# Editing a nanobody against a bacterial helix-turn-helix regulator

How can a binder cover greasy side chains that sit among charged ones? This site on a bacterial helix-turn-helix transcriptional regulator poses that problem: its helices and adjoining loops place nonpolar F, M and A residues beside basic K and R residues and an acidic D.

No experimental measurements are involved here, so every structure and every effect on binding is a computed prediction.

Target sequence: MAQLVEITNLNRSYLIRVFRQAVGMPPFTYLNQIRVRKAKQFLEKGMSVADAAIAVGMSDQSHLTRHFKRIFGITPGCYRKMSTSFKTD

Starting nanobody: EVQLVESGGGLVQPGGSLRLSCAASGGTIRNTLMGWFRQAPGKEREFVAAIEDSEGLIAYADSVKGRFTISADNSKNTAYLQMNSLKPEDTAVYYCAKIKGGGNRDWGQGTLVTVSS

Here is the predicted structure of the unmutated complex.
Amino acid sequence: MAQLVEITNLNRSYLIRVFRQAVGMPPFTYLNQIRVRKAKQFLEKGMSVADAAIAVGMSDQSHLTRHFKRIFGITPGCYRKMSTSFKTD
Amino acid sequence: EVQLVESGGGLVQPGGSLRLSCAASGGTIRNTLMGWFRQAPGKEREFVAAIEDSEGLIAYADSVKGRFTISADNSKNTAYLQMNSLKPEDTAVYYCAKIKGGGNRDWGQGTLVTVSS
Repeated sequence: MAQLVEITNLNRSYLIRVFRQAVGMPPFTYLNQIRVRKAKQFLEKGMSVADAAIAVGMSDQSHLTRHFKRIFGITPGCYRKMSTSFKTD
Repeated sequence: EVQLVESGGGLVQPGGSLRLSCAASGGTIRNTLMGWFRQAPGKEREFVAAIEDSEGLIAYADSVKGRFTISADNSKNTAYLQMNSLKPEDTAVYYCAKIKGGGNRDWGQGTLVTVSS
């Protein structure tokens, strides 16, 4: 049991290294960028921030807000209002 | 304003399957974000799945991923939710919605899905 866990951990670390070399970032960083960009598309279509977080596989709205703000410089709520206001003018 | 009518709900045993339909009238579902939501007794309405077919935008809640499939047929102006491997926890009233800009949504009246042995 312990030997199998050790082998699995070693293979995981190797796969992370190979991924980083191929993609230019760790797998978790890459996944979060994909999730945030997908959330951006849903917000542009009018989805609420809470629903968008669930839709892209983030644990809650706070997780989405933190990552979204880091990438785009504004909160997803602000972005949604800005994106949808053009339709109601 | 689009009018939405859900159908296909019913009683099914655990492990069973149902296909829900959401027929739209008074407007097209083409190039729109369509969603399925559900509300169990005593709980808030929660997101299940969404599709915007023209942009290849599809998403599922983690609780249904791999078991449910959302699709849209623009020629029939209808969205579908194929529900496989149903569990008692999936018991709820299922609502279809057209998600619009400005935070507005057109909702259907809902269809009841009961998963029980």

Numbering runs sequentially along each chain and follows no antibody scheme. All edits are in the binder. Each variant is compared with the parent sequence, the best design so far, and its edits are dropped unless it improves on that parent.

## 1. Position 59

Q: What does A to W at position 59, in CDR2, do?

A: Predicted binding is much weaker. The binder's A59 rests against target F42 and A55, whereas the W variant cannot be placed reliably. A bulky indole probably overfills the space that a methyl group occupies.

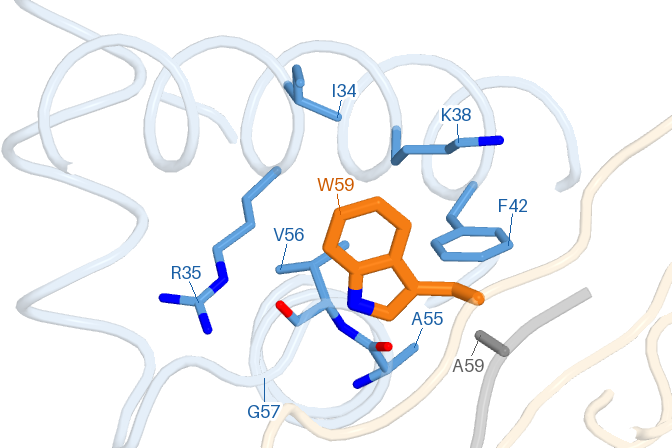
A to W at position 59 near target K38, F42 and A55, with the old side chain gray, the new one orange and target residues blue. These views use one predicted model apiece and draw its polar contacts as dashes; some don't hold up in repeat predictions, and the text doesn't count them.

## 2. Position 59

Q: What about A to V at position 59?

A: This too is expected to reduce affinity sharply, and the binding geometry becomes uncertain. V is nonpolar and only modestly larger than A, which suggests very little spare room beside target F42 and A55.

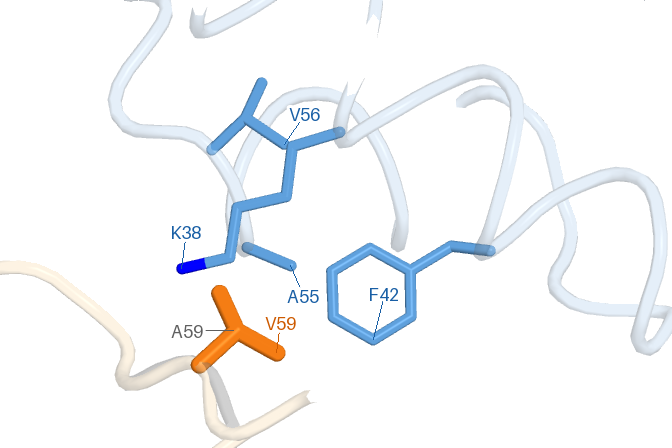
A to V at position 59, overlaid on the parent's pose, near target K38, F42 and A55.

## 3. Position 57

Q: How does L to Y at position 57, in CDR2, fare?

A: Predicted binding is far weaker. The binder's L57 lies against target K38, Q41 and F42; with Y, no dependable arrangement emerges. A rigid ring may fit this surface less well than a branched aliphatic chain.

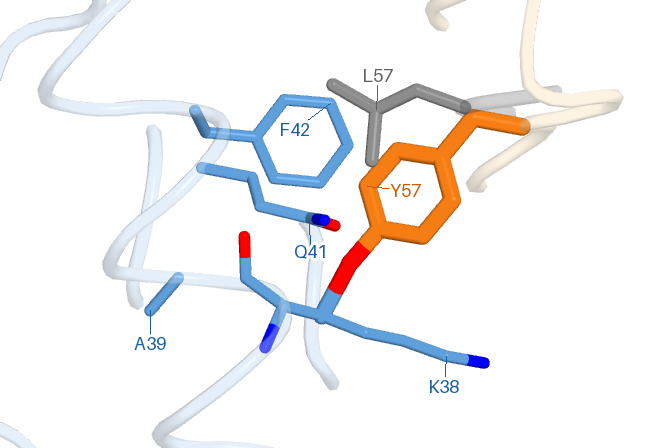
L to Y at position 57 beside target K38, Q41 and F42.

## 4. Positions 55 and 102

Q: What follows from E to N at position 55 and G to R at position 102?

A: Predicted binding is essentially unchanged, and the parent stays. In CDR2, E55 grazes target Q41 and K45, and N55 only K45. In CDR3, G102 skims target T84, while R102 brings positive charge near target K81. Binder E52 gains a salt bridge with target K45, but binder L33 loses its packing with target M47, so gains and losses may cancel.

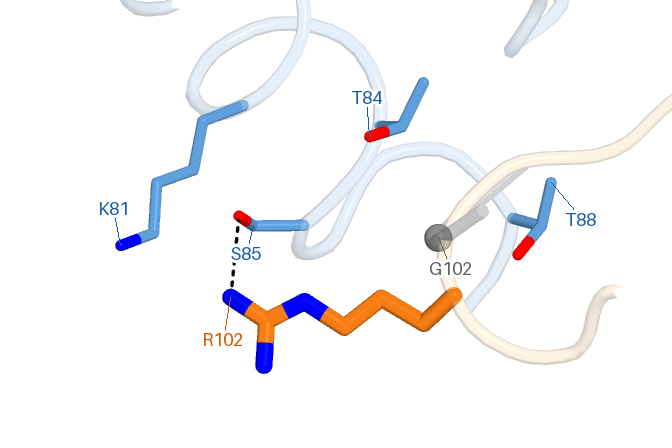
G to R at position 102 near target K81 and T84.

## 5. Positions 52, 59 and 105

Q: What happens with E to D at position 52, A to M at position 59 and R to Y at position 105?

A: The combination is expected to reduce affinity, and its pose is unresolved. It shortens a side chain lying against target K45, enlarges one facing target F42 and removes the charge that pairs with target D51. Any of these could contribute.

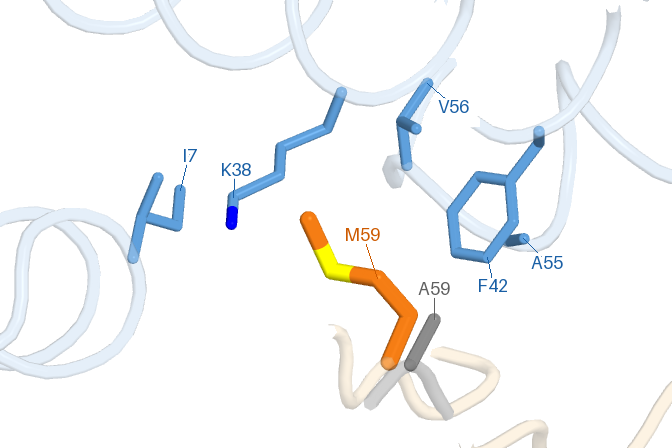
A to M at position 59 near target K38, F42 and A55.

## 6. Positions 58 and 103

Q: How do I to V at position 58 and G to L at position 103 compare?

A: Predicted binding is weaker, with no trustworthy pose. Binder I58 hydrogen-bonds to target K38 through its backbone, which V could also do, and CDR3's G103 only brushes target R80. These contacts do not explain the loss.

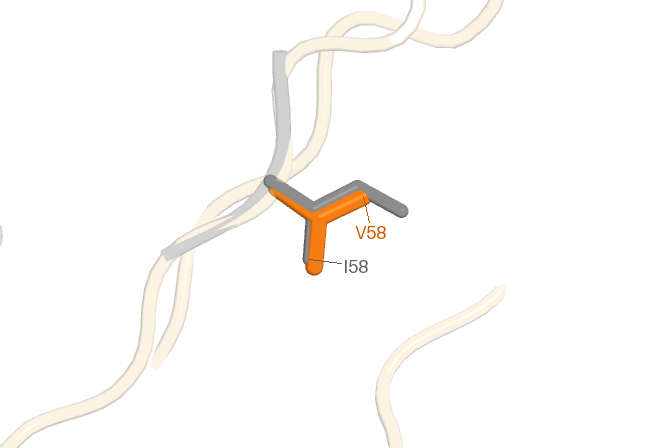
I to V at position 58, with no target residue close enough to draw.

## 7. Position 103

Q: What does G to T at position 103 do alone?

A: It is expected to reduce affinity, and leaves the placement uncertain. Since G103 has so little contact with target R80, its value may lie in allowing a loop shape that larger residues disfavor.

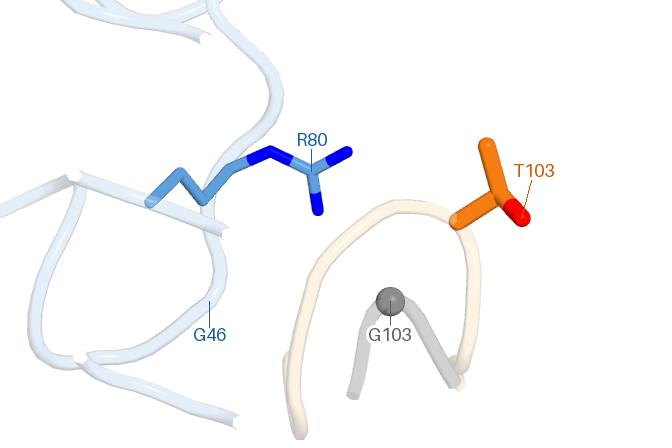
G to T at position 103, overlaid on the parent's pose, near target G46 and R80.

## 8. Positions 31, 99 and 103

Q: What about N to Q at position 31, I to V at position 99 and G to N at position 103?

A: Predicted binding is weaker, and the new contacts cannot be trusted. In the parent, CDR1's N31 grazes target K45, and CDR3's I99 covers target G46 and M47. Trimming I99 may cost packing, though replacing G103 could suffice.

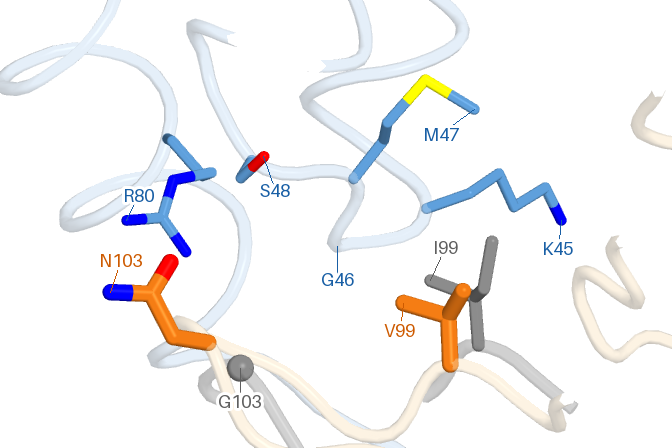
I to V at position 99 and G to N at position 103 near target G46, M47 and R80.

## 9. Positions 57, 102 and 105

Q: How do L to F at position 57, G to D at position 102 and R to F at position 105 fare?

A: Together they are expected to reduce affinity, and no clear pose results. A ring again replaces the L beside target F42, and F105 cannot form the salt bridge with target D51. The acid added near target T84 cannot be judged separately.

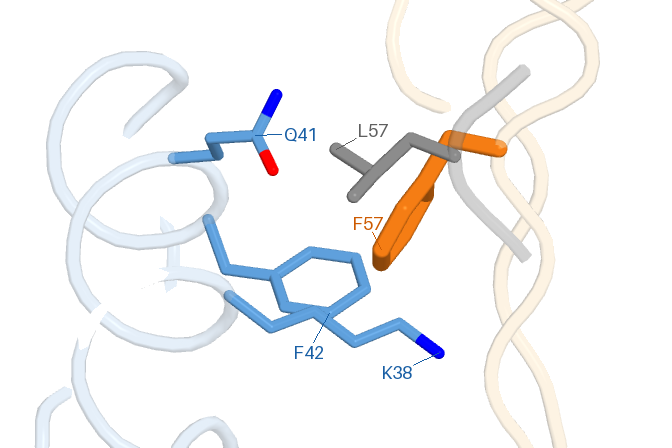
L to F at position 57, overlaid on the parent's pose, beside target K38, Q41 and F42.

## 10. Position 101

Q: What does G to L at position 101, in CDR3, do?

A: It is expected to enhance affinity, and this variant becomes the parent sequence. G101 only skims target K45, G46 and T84. L101 settles against K45 and makes a backbone hydrogen bond to T84. Lysine has a hydrocarbon stem beneath its charged tip, which plausibly suits a nonpolar neighbor.

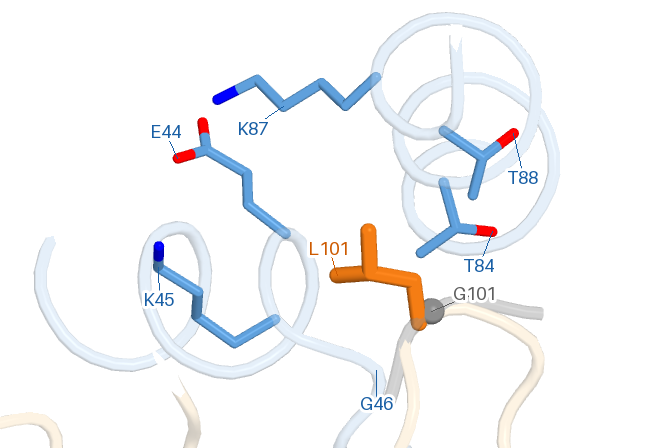
G to L at position 101 near target K45, G46 and T84.

## 11. Positions 58, 102 and 103

Q: What follows from I to V at position 58, G to R at position 102 and G to Y at position 103?

A: Predicted binding is much weaker, and the pose is in doubt. Both glycines lightly touch target R80 in this parent. Large replacements may distort CDR3, and R102 could repel nearby basic residues. V58's share is unknown.

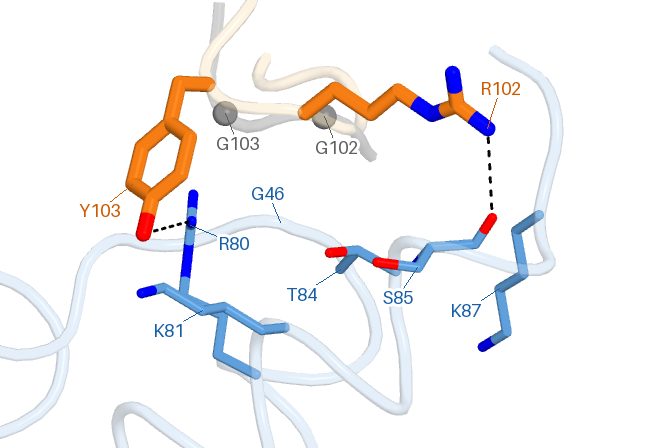
G to R at position 102 and G to Y at position 103 near target R80, K81 and T84.

## 12. Positions 52 and 101

Q: What happens with E to R at position 52 and L to R at position 101?

A: The pair is expected to reduce affinity greatly, with no reliable placement. Both original side chains lie against target K45, so two new positive charges there may be repelled.

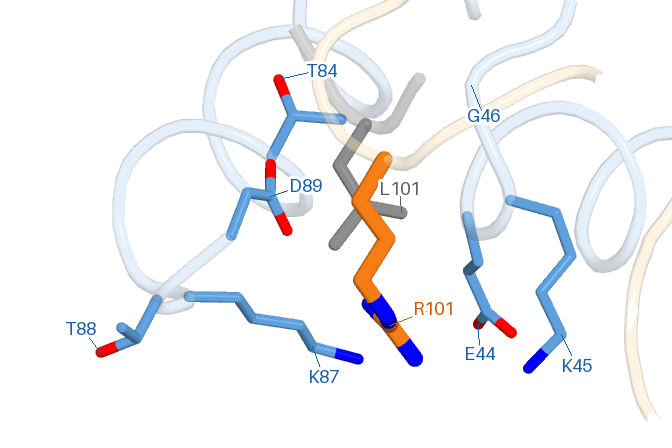
L to R at position 101 near target E44, K45 and T84.

## 13. Positions 52 and 101

Q: And E to R at position 52 with L to V at position 101?

A: Predicted binding is again far weaker and the pose unsettled. V adds no charge, so suspicion falls on the shared R52 beside target K45, although the shorter V101 may also lose packing.

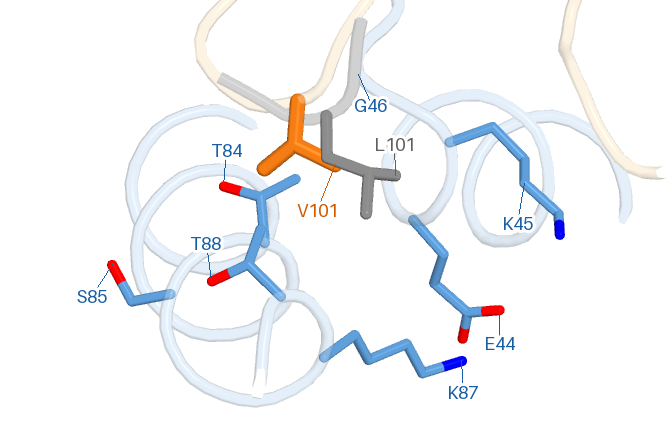
L to V at position 101, overlaid on the parent's pose, near target K45 and T84.

## 14. Positions 100, 101 and 102

Q: How do K to W at position 100, L to R at position 101 and G to N at position 102 fare?

A: Predicted binding is stronger, and all three enter the parent sequence. W100, like K100, only grazes target K45 and G46, and position 102 trades light contact with target R80 for T84. R101 still lies against K45 despite their like charges, but the hydrogen bond to T84 is gone. Losing K100's charge may offset adding R101's; the contacts leave the gain unexplained.

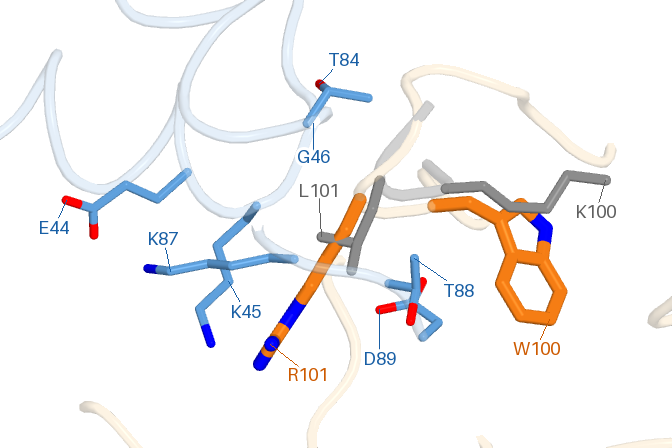
K to W at position 100 and L to R at position 101 near target K45, G46 and T84.

## 15. Positions 33, 57 and 99

Q: What about L to G at position 33, L to D at position 57 and I to F at position 99?

A: A large drop in affinity is expected, and no convincing pose remains. G removes the CDR1 side chain spanning target F42, K45 and M47, D puts charge beside F42, and F may crowd target G46. Disrupted nonpolar packing is the likely cause.

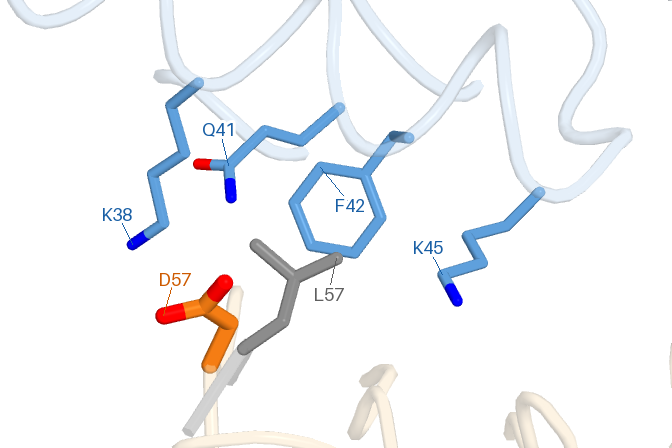
L to D at position 57, overlaid on the parent's pose, near target K38, Q41 and F42.

## 16. Positions 59, 100 and 105

Q: What follows from A to Y at position 59, W to N at position 100 and R to L at position 105?

A: Predicted binding is much weaker, with the geometry unresolved. Y probably crowds target F42 and A55, and L cannot pair with target D51. W100 has only slight target contact, so its loss is harder to interpret.

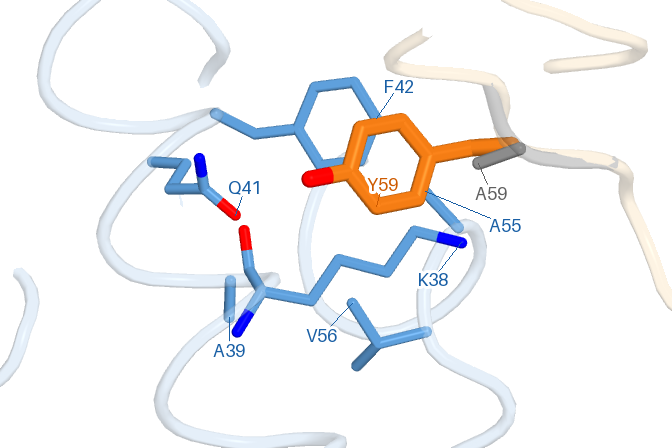
A to Y at position 59, overlaid on the parent's pose, near target K38, F42 and A55.

## 17. Positions 52 and 59

Q: What do E to F at position 52 and A to G at position 59 do?

A: They are expected to enhance affinity, and both are kept. F52 lies against target K45, as E52 did, while G59 has less contact with target F42 and A55. The binder's framework gains contacts: F47 meets target I54, and Y60 forms a backbone-to-backbone hydrogen bond with target A55. Removing the methyl may permit a closer approach, but neither edit is tested alone.

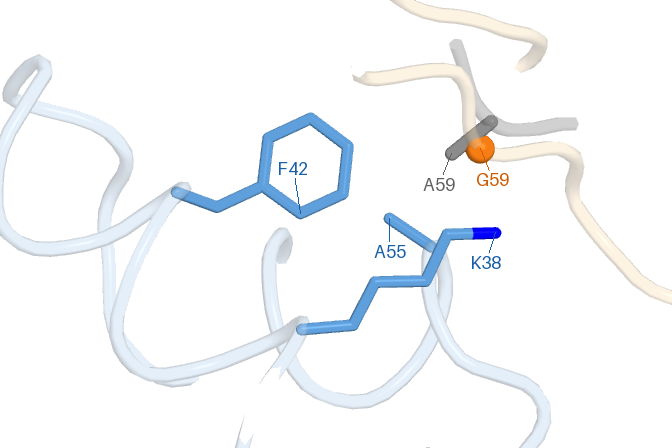
A to G at position 59 near target K38, F42 and A55.

## The resulting design

Variant 17 is the best overall, carrying F52, G59, W100, R101 and N102. Its predicted binding is far stronger than the starting nanobody's, with moderate confidence in the modelled interface.

Final sequence: EVQLVESGGGLVQPGGSLRLSCAASGGTIRNTLMGWFRQAPGKEREFVAAIFDSEGLIGYADSVKGRFTISADNSKNTAYLQMNSLKPEDTAVYYCAKIWRNGNRDWGQGTLVTVSS

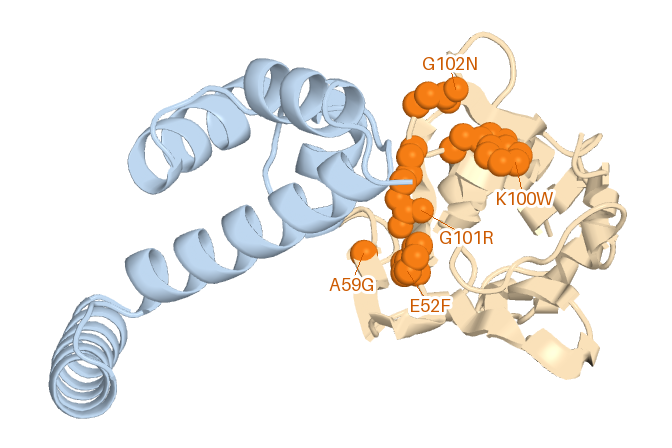
The whole final complex, with the target pale blue, the binder pale orange and side chains that differ from the start as orange spheres.

## What this target wants

The predictions favor nonpolar cover around target F42, G46 and M47, supplied by binder L33, L57, I99 and F47. They favor a tiny residue at binder position 59, between the backbone hydrogen bonds from binder I58 to target K38 and binder Y60 to target A55.

Around target K45, the favored design places side chains with ample hydrocarbon surface at binder positions 52 and 101, while binder E55 forms a salt bridge with it. Binder R105 pairs with target D51, and every variant lacking it is predicted weaker, though always alongside other edits.

The predictions argue against anything larger than A at binder position 59, a ring at 57 and replacing G103. More tentatively, since these edits come only in combinations, they disfavor positive charge at 52 and stripping the nonpolar side chains from 33 and 57.